Mutational analysis of a minibinder against a DUF2958 domain-containing protein

The target was a DUF2958 domain-containing protein from Bacteroidales.

Target sequence: SKYLHYIKISFIFAPKKSKQQLNNTAMKLLTKAIEKQLAKYPIYSQDGKGGKAQVICKFFNPCGSQTWYILEGEKQDDDYILFALLDNMGEREYGYVSLNELQRVRTRPFGLGIERDMYFTPCKVSEIN

Starting binder sequence: MTPEQERALNVKMIKAIGRINLVKAGYTPEEAHRLVDEAMKDIPDDVVDALFAYMEEHWEELQ

A model of the two together, with the target as the first chain:
Amino acid sequence: SKYLHYIKISFIFAPKKSKQQLNNTAMKLLTKAIEKQLAKYPIYSQDGKGGKAQVICKFFNPCGSQTWYILEGEKQDDDYILFALLDNMGEREYGYVSLNELQRVRTRPFGLGIERDMYFTPCKVSEIN
Amino acid sequence: MTPEQERALNVKMIKAIGRINLVKAGYTPEEAHRLVDEAMKDIPDDVVDALFAYMEEHWEELQ
Repeated sequence: SKYLHYIKISFIFAPKKSKQQLNNTAMKLLTKAIEKQLAKYPIYSQDGKGGKAQVICKFFNPCGSQTWYILEGEKQDDDYILFALLDNMGEREYGYVSLNELQRVRTRPFGLGIERDMYFTPCKVSEIN
Repeated sequence: MTPEQERALNVKMIKAIGRINLVKAGYTPEEAHRLVDEAMKDIPDDVVDALFAYMEEHWEELQ
């Protein structure tokens, strides 16, 4: 019955809450725990590993098909430079991306930002499939 | 983009908004992910379409 589904999705119409509470729990792309792990994998540290390279965390665009599998990272000035495997509709390519640039992304129609996948378990590039 | 791909993307956006609302209501992000995924697990296509249209029309009110 469709009535049961409406009950299950009623959370979308929940009463509005303080923005201060949301800001205090805003979803960070890099947590302190992930930064500690990335310290083990500075830029270039996994060169030559190919499919054996470790994936530390995963980001995704909830308003698109882009997924970033983060392999390496390094502080640079007031930013983090990340080396990632970008997957977009099955097309994969390696590249560098600024954490600050990722955190500024907002995608229409709802202005949603990039999220970190909470279900992701660290794995090798070859195991992403 | 096919209609099936478009609907899958719309489901992703509905889930993201649901997570935001649950966190605002006091759930942890981990709880919000679990609850949203369960709520959307078997949702009929026509309900997805109606919900997405409602959200687009009323987005300013829902924030």

All structures and effects on binding described here came from computation rather than measurement.

With M13Q in the binder's first helix, the complex was predicted to be more tightly bound. Methionine had rested against target C63 and F110; glutamine kept both contacts and also reached target L112, while binder L51 lost target F13. The site apparently accommodated a polar side chain of similar length. This variant became the parent, on which mutations were made until another surpassed it.

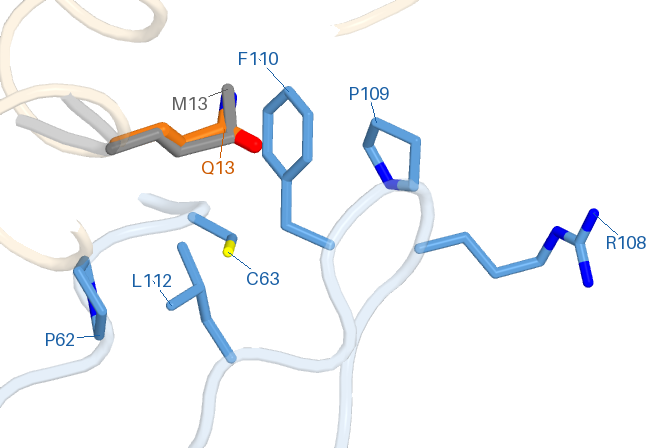
M13Q, with the old side chain in gray, the new one in orange, and target residues including C63, F110 and L112 in blue. Dashes in these pictures mark polar contacts in a single prediction; the text counts only contacts that most of the models share.

The variant carrying Q5E and N21F, both in helix 1, outperformed the parent in the predictions. Position 5 had no stable target contact before or after. Position 21 traded a hydrogen bond to the backbone of target F11 for nonpolar contact with target I12, and binder Y27 and E31 both engaged target K17, the latter through a salt bridge. N21F was the more plausible contributor, although it was not tested alone. Both mutations were carried forward.

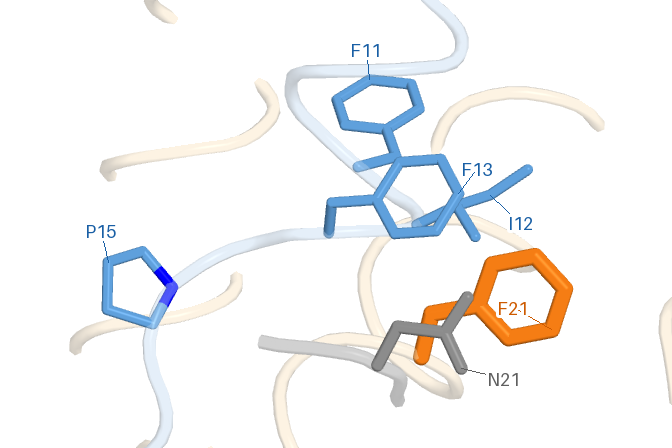
N21F beside target F11, I12, F13 and P15.

L22I in helix 1 with W59Y in helix 3 was likely a large setback. I22 lay against target F11, which leucine had only grazed, and Y59 still met target F110. However, the binder shifted, and its A39, I43 and L51 lost target F11, I7 and L4, respectively. Either the branching of isoleucine near the backbone or the smaller ring may have altered the fit. Neither mutation was kept.

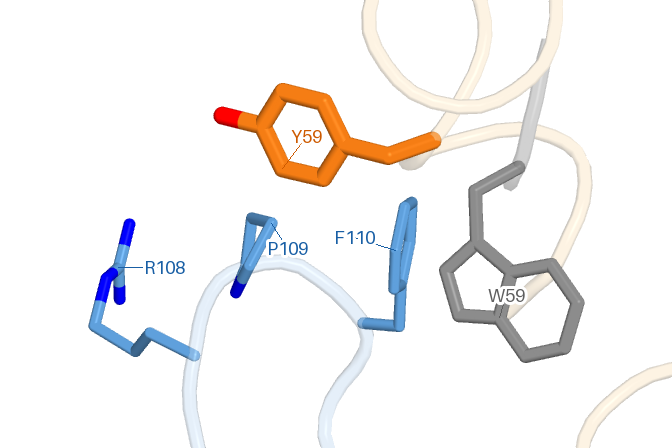
W59Y with target R108, P109 and F110.

With D37N in helix 2 and L51I in helix 3, the modelled complex seemed much more loosely bound. D37 had hydrogen-bonded to target Y119, whereas the neutral asparagine scarcely reached it, and the backbone of binder H33 also lost its bond to that tyrosine. I51 retained target I7 but gave up L4. A weaker hydrogen-bond acceptor, reduced nonpolar packing or both could have been responsible, and the parent was retained.

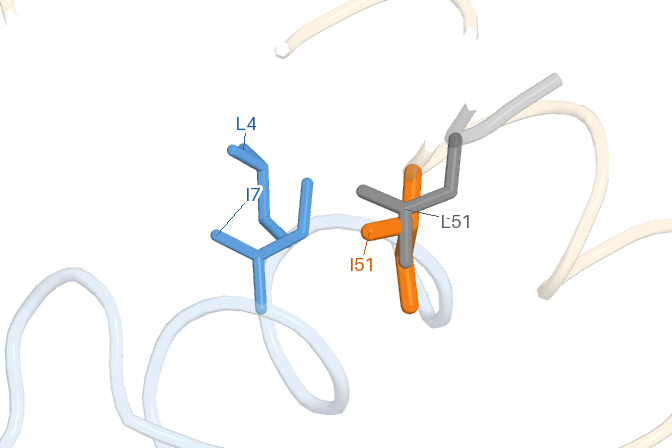
L51I near target L4 and I7.

A variant combining I20K in helix 1 and F52Y in helix 3 was predicted to outperform the parent. Position 20 stayed at the margin of the interface, brushing target F110 and G111 instead of M27 and L112. Y52 lay against target F110 as phenylalanine had, and binder I43 lost target I7. These contacts did not explain the gain. Both mutations entered the new parent.

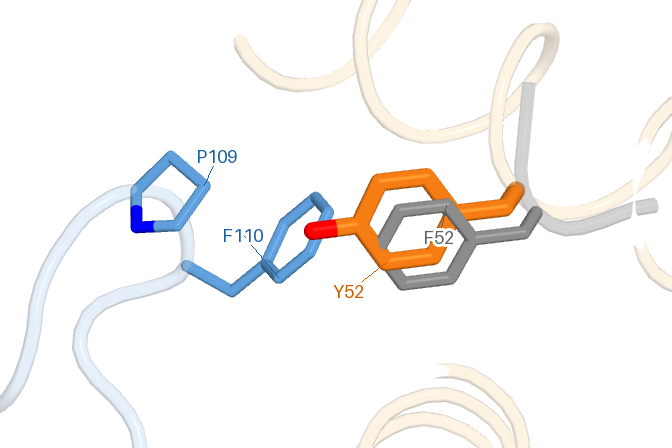
F52Y beside target P109 and F110.

L9E in helix 1 was a large predicted setback and was discarded. Leucine had covered target C63 and G64, but glutamate met only G64. Farther away, binder L22 and A39 lost target F11, and binder M55 lost target I12. A carboxylate was probably a poor substitute for leucine against this uncharged stretch of loop.

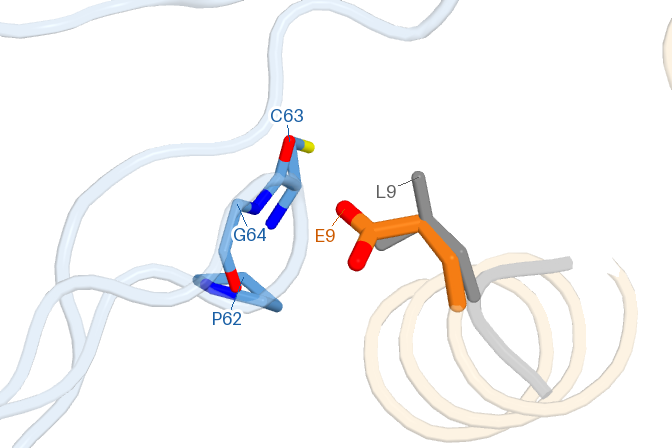
L9E with target P62, C63 and G64.

With Y27L, in the loop after helix 1, computed binding was much weaker. The tyrosine had lain along target K17, whereas leucine found no lasting partner. The binder moved, breaking the backbone hydrogen bond between its A25 and target K17 and separating its L22 and V23 from target F11 and M27. This suggested that tyrosine helped hold the target loop in place, and Y27 was kept.

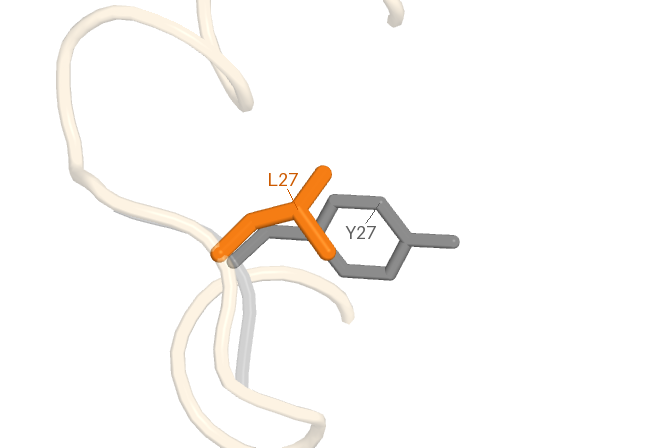
Y27L, with the old binder laid onto the new pose and no target residue near enough to be drawn.

The helix 1 variant with I17L and L22A was predicted to fall far short of the parent. L17 kept target F110 but lost L112, and the short A22 no longer reached target F11. In the altered pose, binder W59 gained a hydrogen bond to the backbone of target P109, but binder A25, Y27 and E31 all released target K17. Loss of hydrophobic contact at either mutated site could have contributed, and both mutations were dropped.

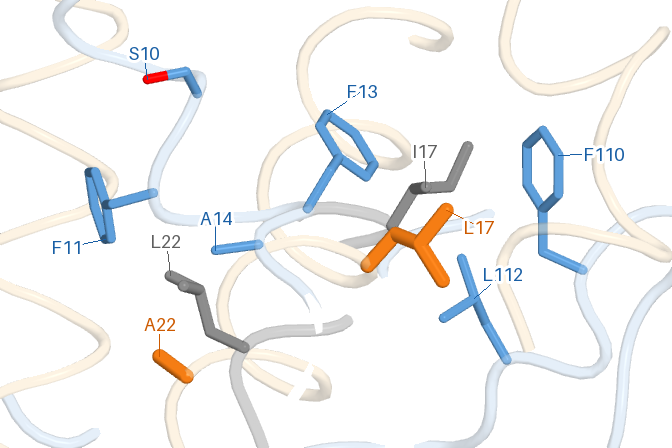
I17L and L22A among target residues including F11, F110 and L112.

L9S together with L51I was likely a major step backward. The small, polar serine left target C63 and G64 and only skimmed P62, while I51 again held target I7 without L4. Binder V23, M55 and E56 also lost contacts. Both leucines appeared to supply useful packing, although their effects could not be separated, and both were retained.

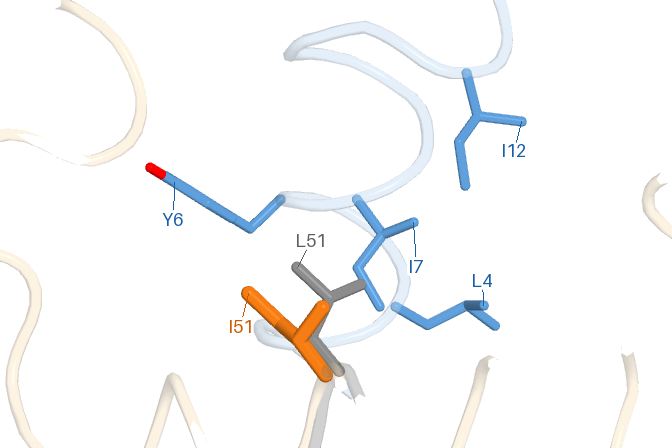
L51I with target L4, Y6, I7 and I12.

With K20V and Y27H, the complex was predicted to be more loosely bound. V20 made only glancing contact with target L112, and H27 did not take over tyrosine's contact with target K17. The binder repositioned and gained contacts elsewhere, but its A25 and E31 lost their bonds to K17. The smaller ring seemed an inadequate replacement, though removal of the binder's lysine may also have mattered. The parent stood.

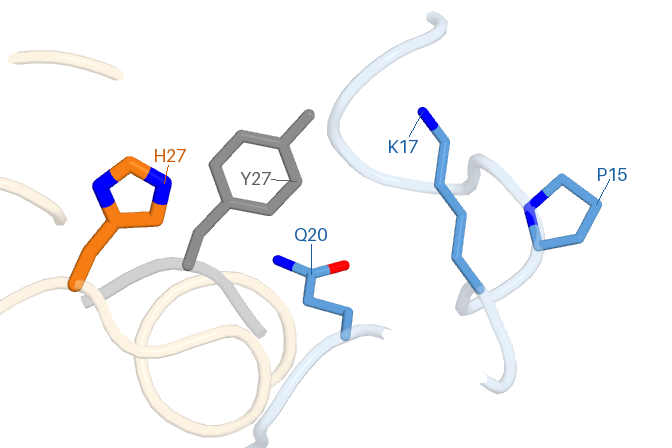
Y27H near target P15, K17 and Q20.

The G18K variant, altered in helix 1, greatly underperformed the parent in the calculations and was set aside. Glycine had sat just within reach of target F11. Lysine formed a hydrogen bond to target S10, but binder F21 lost target I12, and binder L22 and A39 lost target F11. The long side chain probably crowded this hydrophobic patch at a cost that the new bond could not offset.

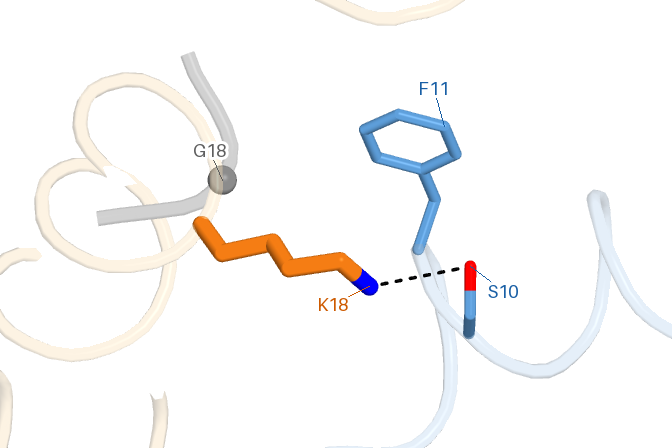
G18K beside target S10 and F11.

H33R in helix 2 was predicted to be a large setback and was not adopted. Histidine had contacted target M118 while its backbone hydrogen-bonded to target Y119. Arginine lay against both residues and still bonded to Y119, so the local contacts offered little explanation. The cost may have arisen elsewhere: binder L22, P29 and M55 lost target F11, M118 and I12, respectively, although binder L62 gained I12.

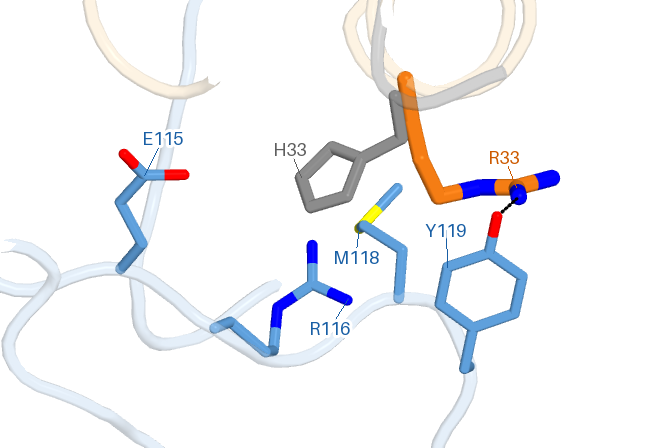
H33R with target E115, R116, M118 and Y119.

With A16S and F21M in helix 1, the modelled complex appeared far less tightly bound. S16 preserved alanine's contacts with target P62 and L112 and added a hydrogen bond to target E115. M21, however, only brushed target F11 and I12, where phenylalanine had been seated against I12. Binder V23, P29 and M55 lost contacts too, so poorer packing may have outweighed the added bond. Neither mutation was carried forward.

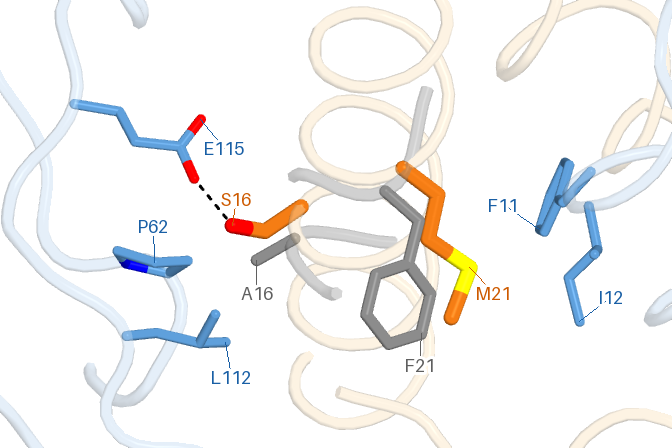
A16S and F21M with target F11, I12, P62, L112 and E115.

Assessed alone, F21M also fell far below the parent in predicted binding and was rejected. Methionine lost the contact with target I12 and formed no other stable one, and the hold of binder P29, H33 and D37 on target M118 and Y119 loosened. F21M was thus sufficient for a large loss without A16S, probably because a flexible chain could not replace the broad aromatic ring.

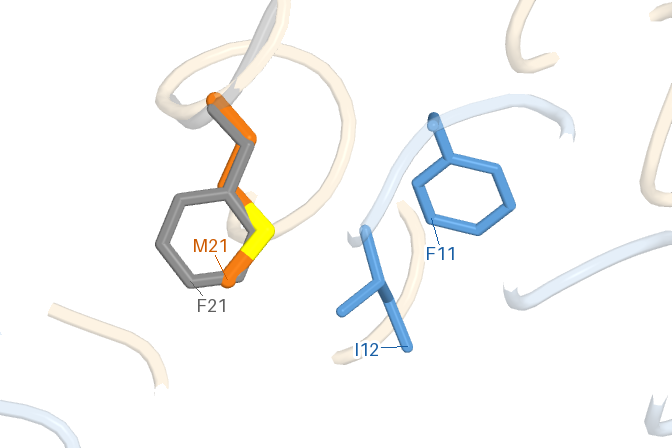
F21M near target F11 and I12.

L9Y with V47L, the latter in helix 3, was likely a severe setback. Y9 met target G64 and S65 instead of C63 and G64, while L47 kept valine's contacts with target Y3 and L4. Binder P29 lost target M118, and binder H33 lost its bond to target Y119. Like glutamate and serine, tyrosine at position 9 forfeited target C63, suggesting a shared cause, although V47L could not be excluded. The parent was unchanged.

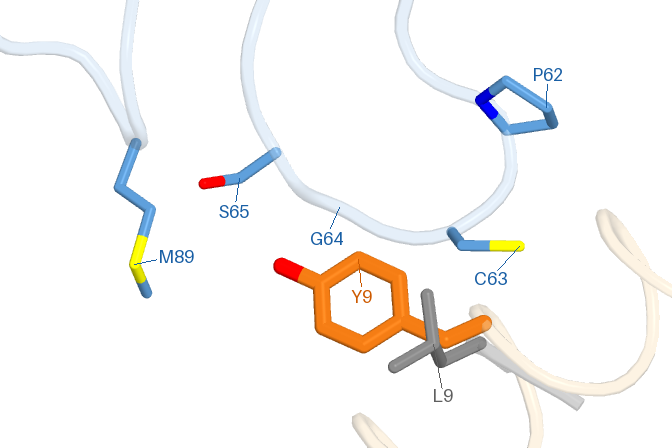
L9Y with target P62, C63, G64, S65 and M89.

With F21W and the helix 3 mutation E56R, the complex was predicted to be about as tightly bound as before. W21 kept target I12 and added I7 and F11, R56 kept target F110 and added P109, and binder M55 lost target I12. A larger aromatic residue therefore seemed tolerable at position 21, at least alongside R56. The added contacts brought no clear advantage, and the parent was kept.

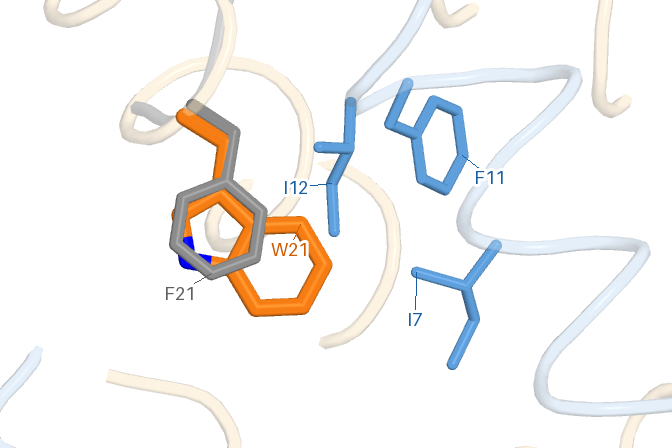
F21W beside target I7, F11 and I12.

The variant with F21L and E56V was computed to perform far worse than the parent and was discarded. L21 still touched target I12, and V56 still touched target F110. Binder Y27 gained contacts with target A14 and P15, but binder V23 lost target M27 and binder H33 lost its bond to target Y119. The contacts did not clearly explain so large a loss, which was consistent with an aromatic preference at position 21 but could also have reflected valine's low helix propensity.

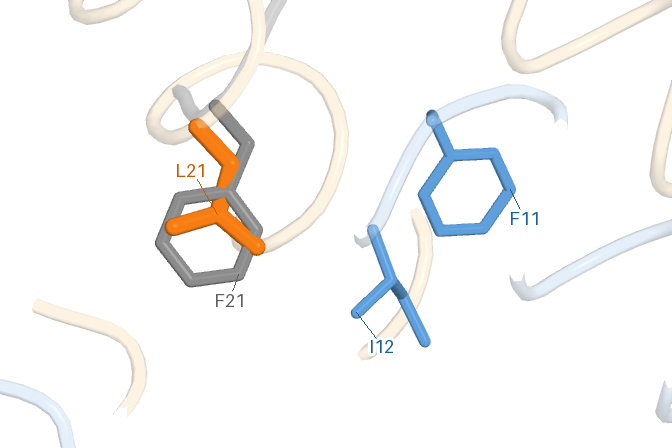
F21L near target F11 and I12.

The best design overall carried Q5E, M13Q, I20K, N21F and F52Y. It was predicted to bind far better than the starting binder, and its interface was modelled with confidence.

Final binder sequence: MTPEEERALNVKQIKAIGRKFLVKAGYTPEEAHRLVDEAMKDIPDDVVDALYAYMEEHWEELQ

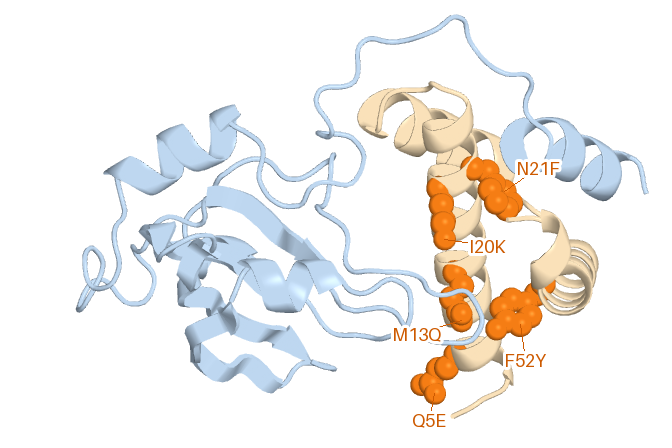
The whole final complex, with the target in pale blue, the binder in pale orange and the side chains that differ from the start as orange spheres.

Taken together, the predictions favored a binder that covered two largely hydrophobic regions of the target. Against the target's N-terminal helix, they favored an aromatic residue at binder position 21 for target I12, leucine at 22 for target F11, leucine at 51 for target L4 and I7, and the room left by glycine at 18. Against the target loops bearing C63, F110 and L112, they favored leucine at binder position 9 and glutamine at 13, with binder I17, Y52 and W59 gathered around target F110. The preferences at 17, 22, 51, 52 and 59 rested only on paired mutations.

Around these regions, the favored design held target K17 with binder A25, Y27 and E31, target M118 and Y119 with binder H33 and D37, and target E115 through a salt bridge from binder R19. The predictions disfavored charged, small polar or bulky replacements for binder L9, methionine or leucine at 21, smaller residues in place of tyrosine at 27, and long basic side chains at 18 or 33. They also argued against adding a hydrogen bond at the expense of packing on target F11 and I12.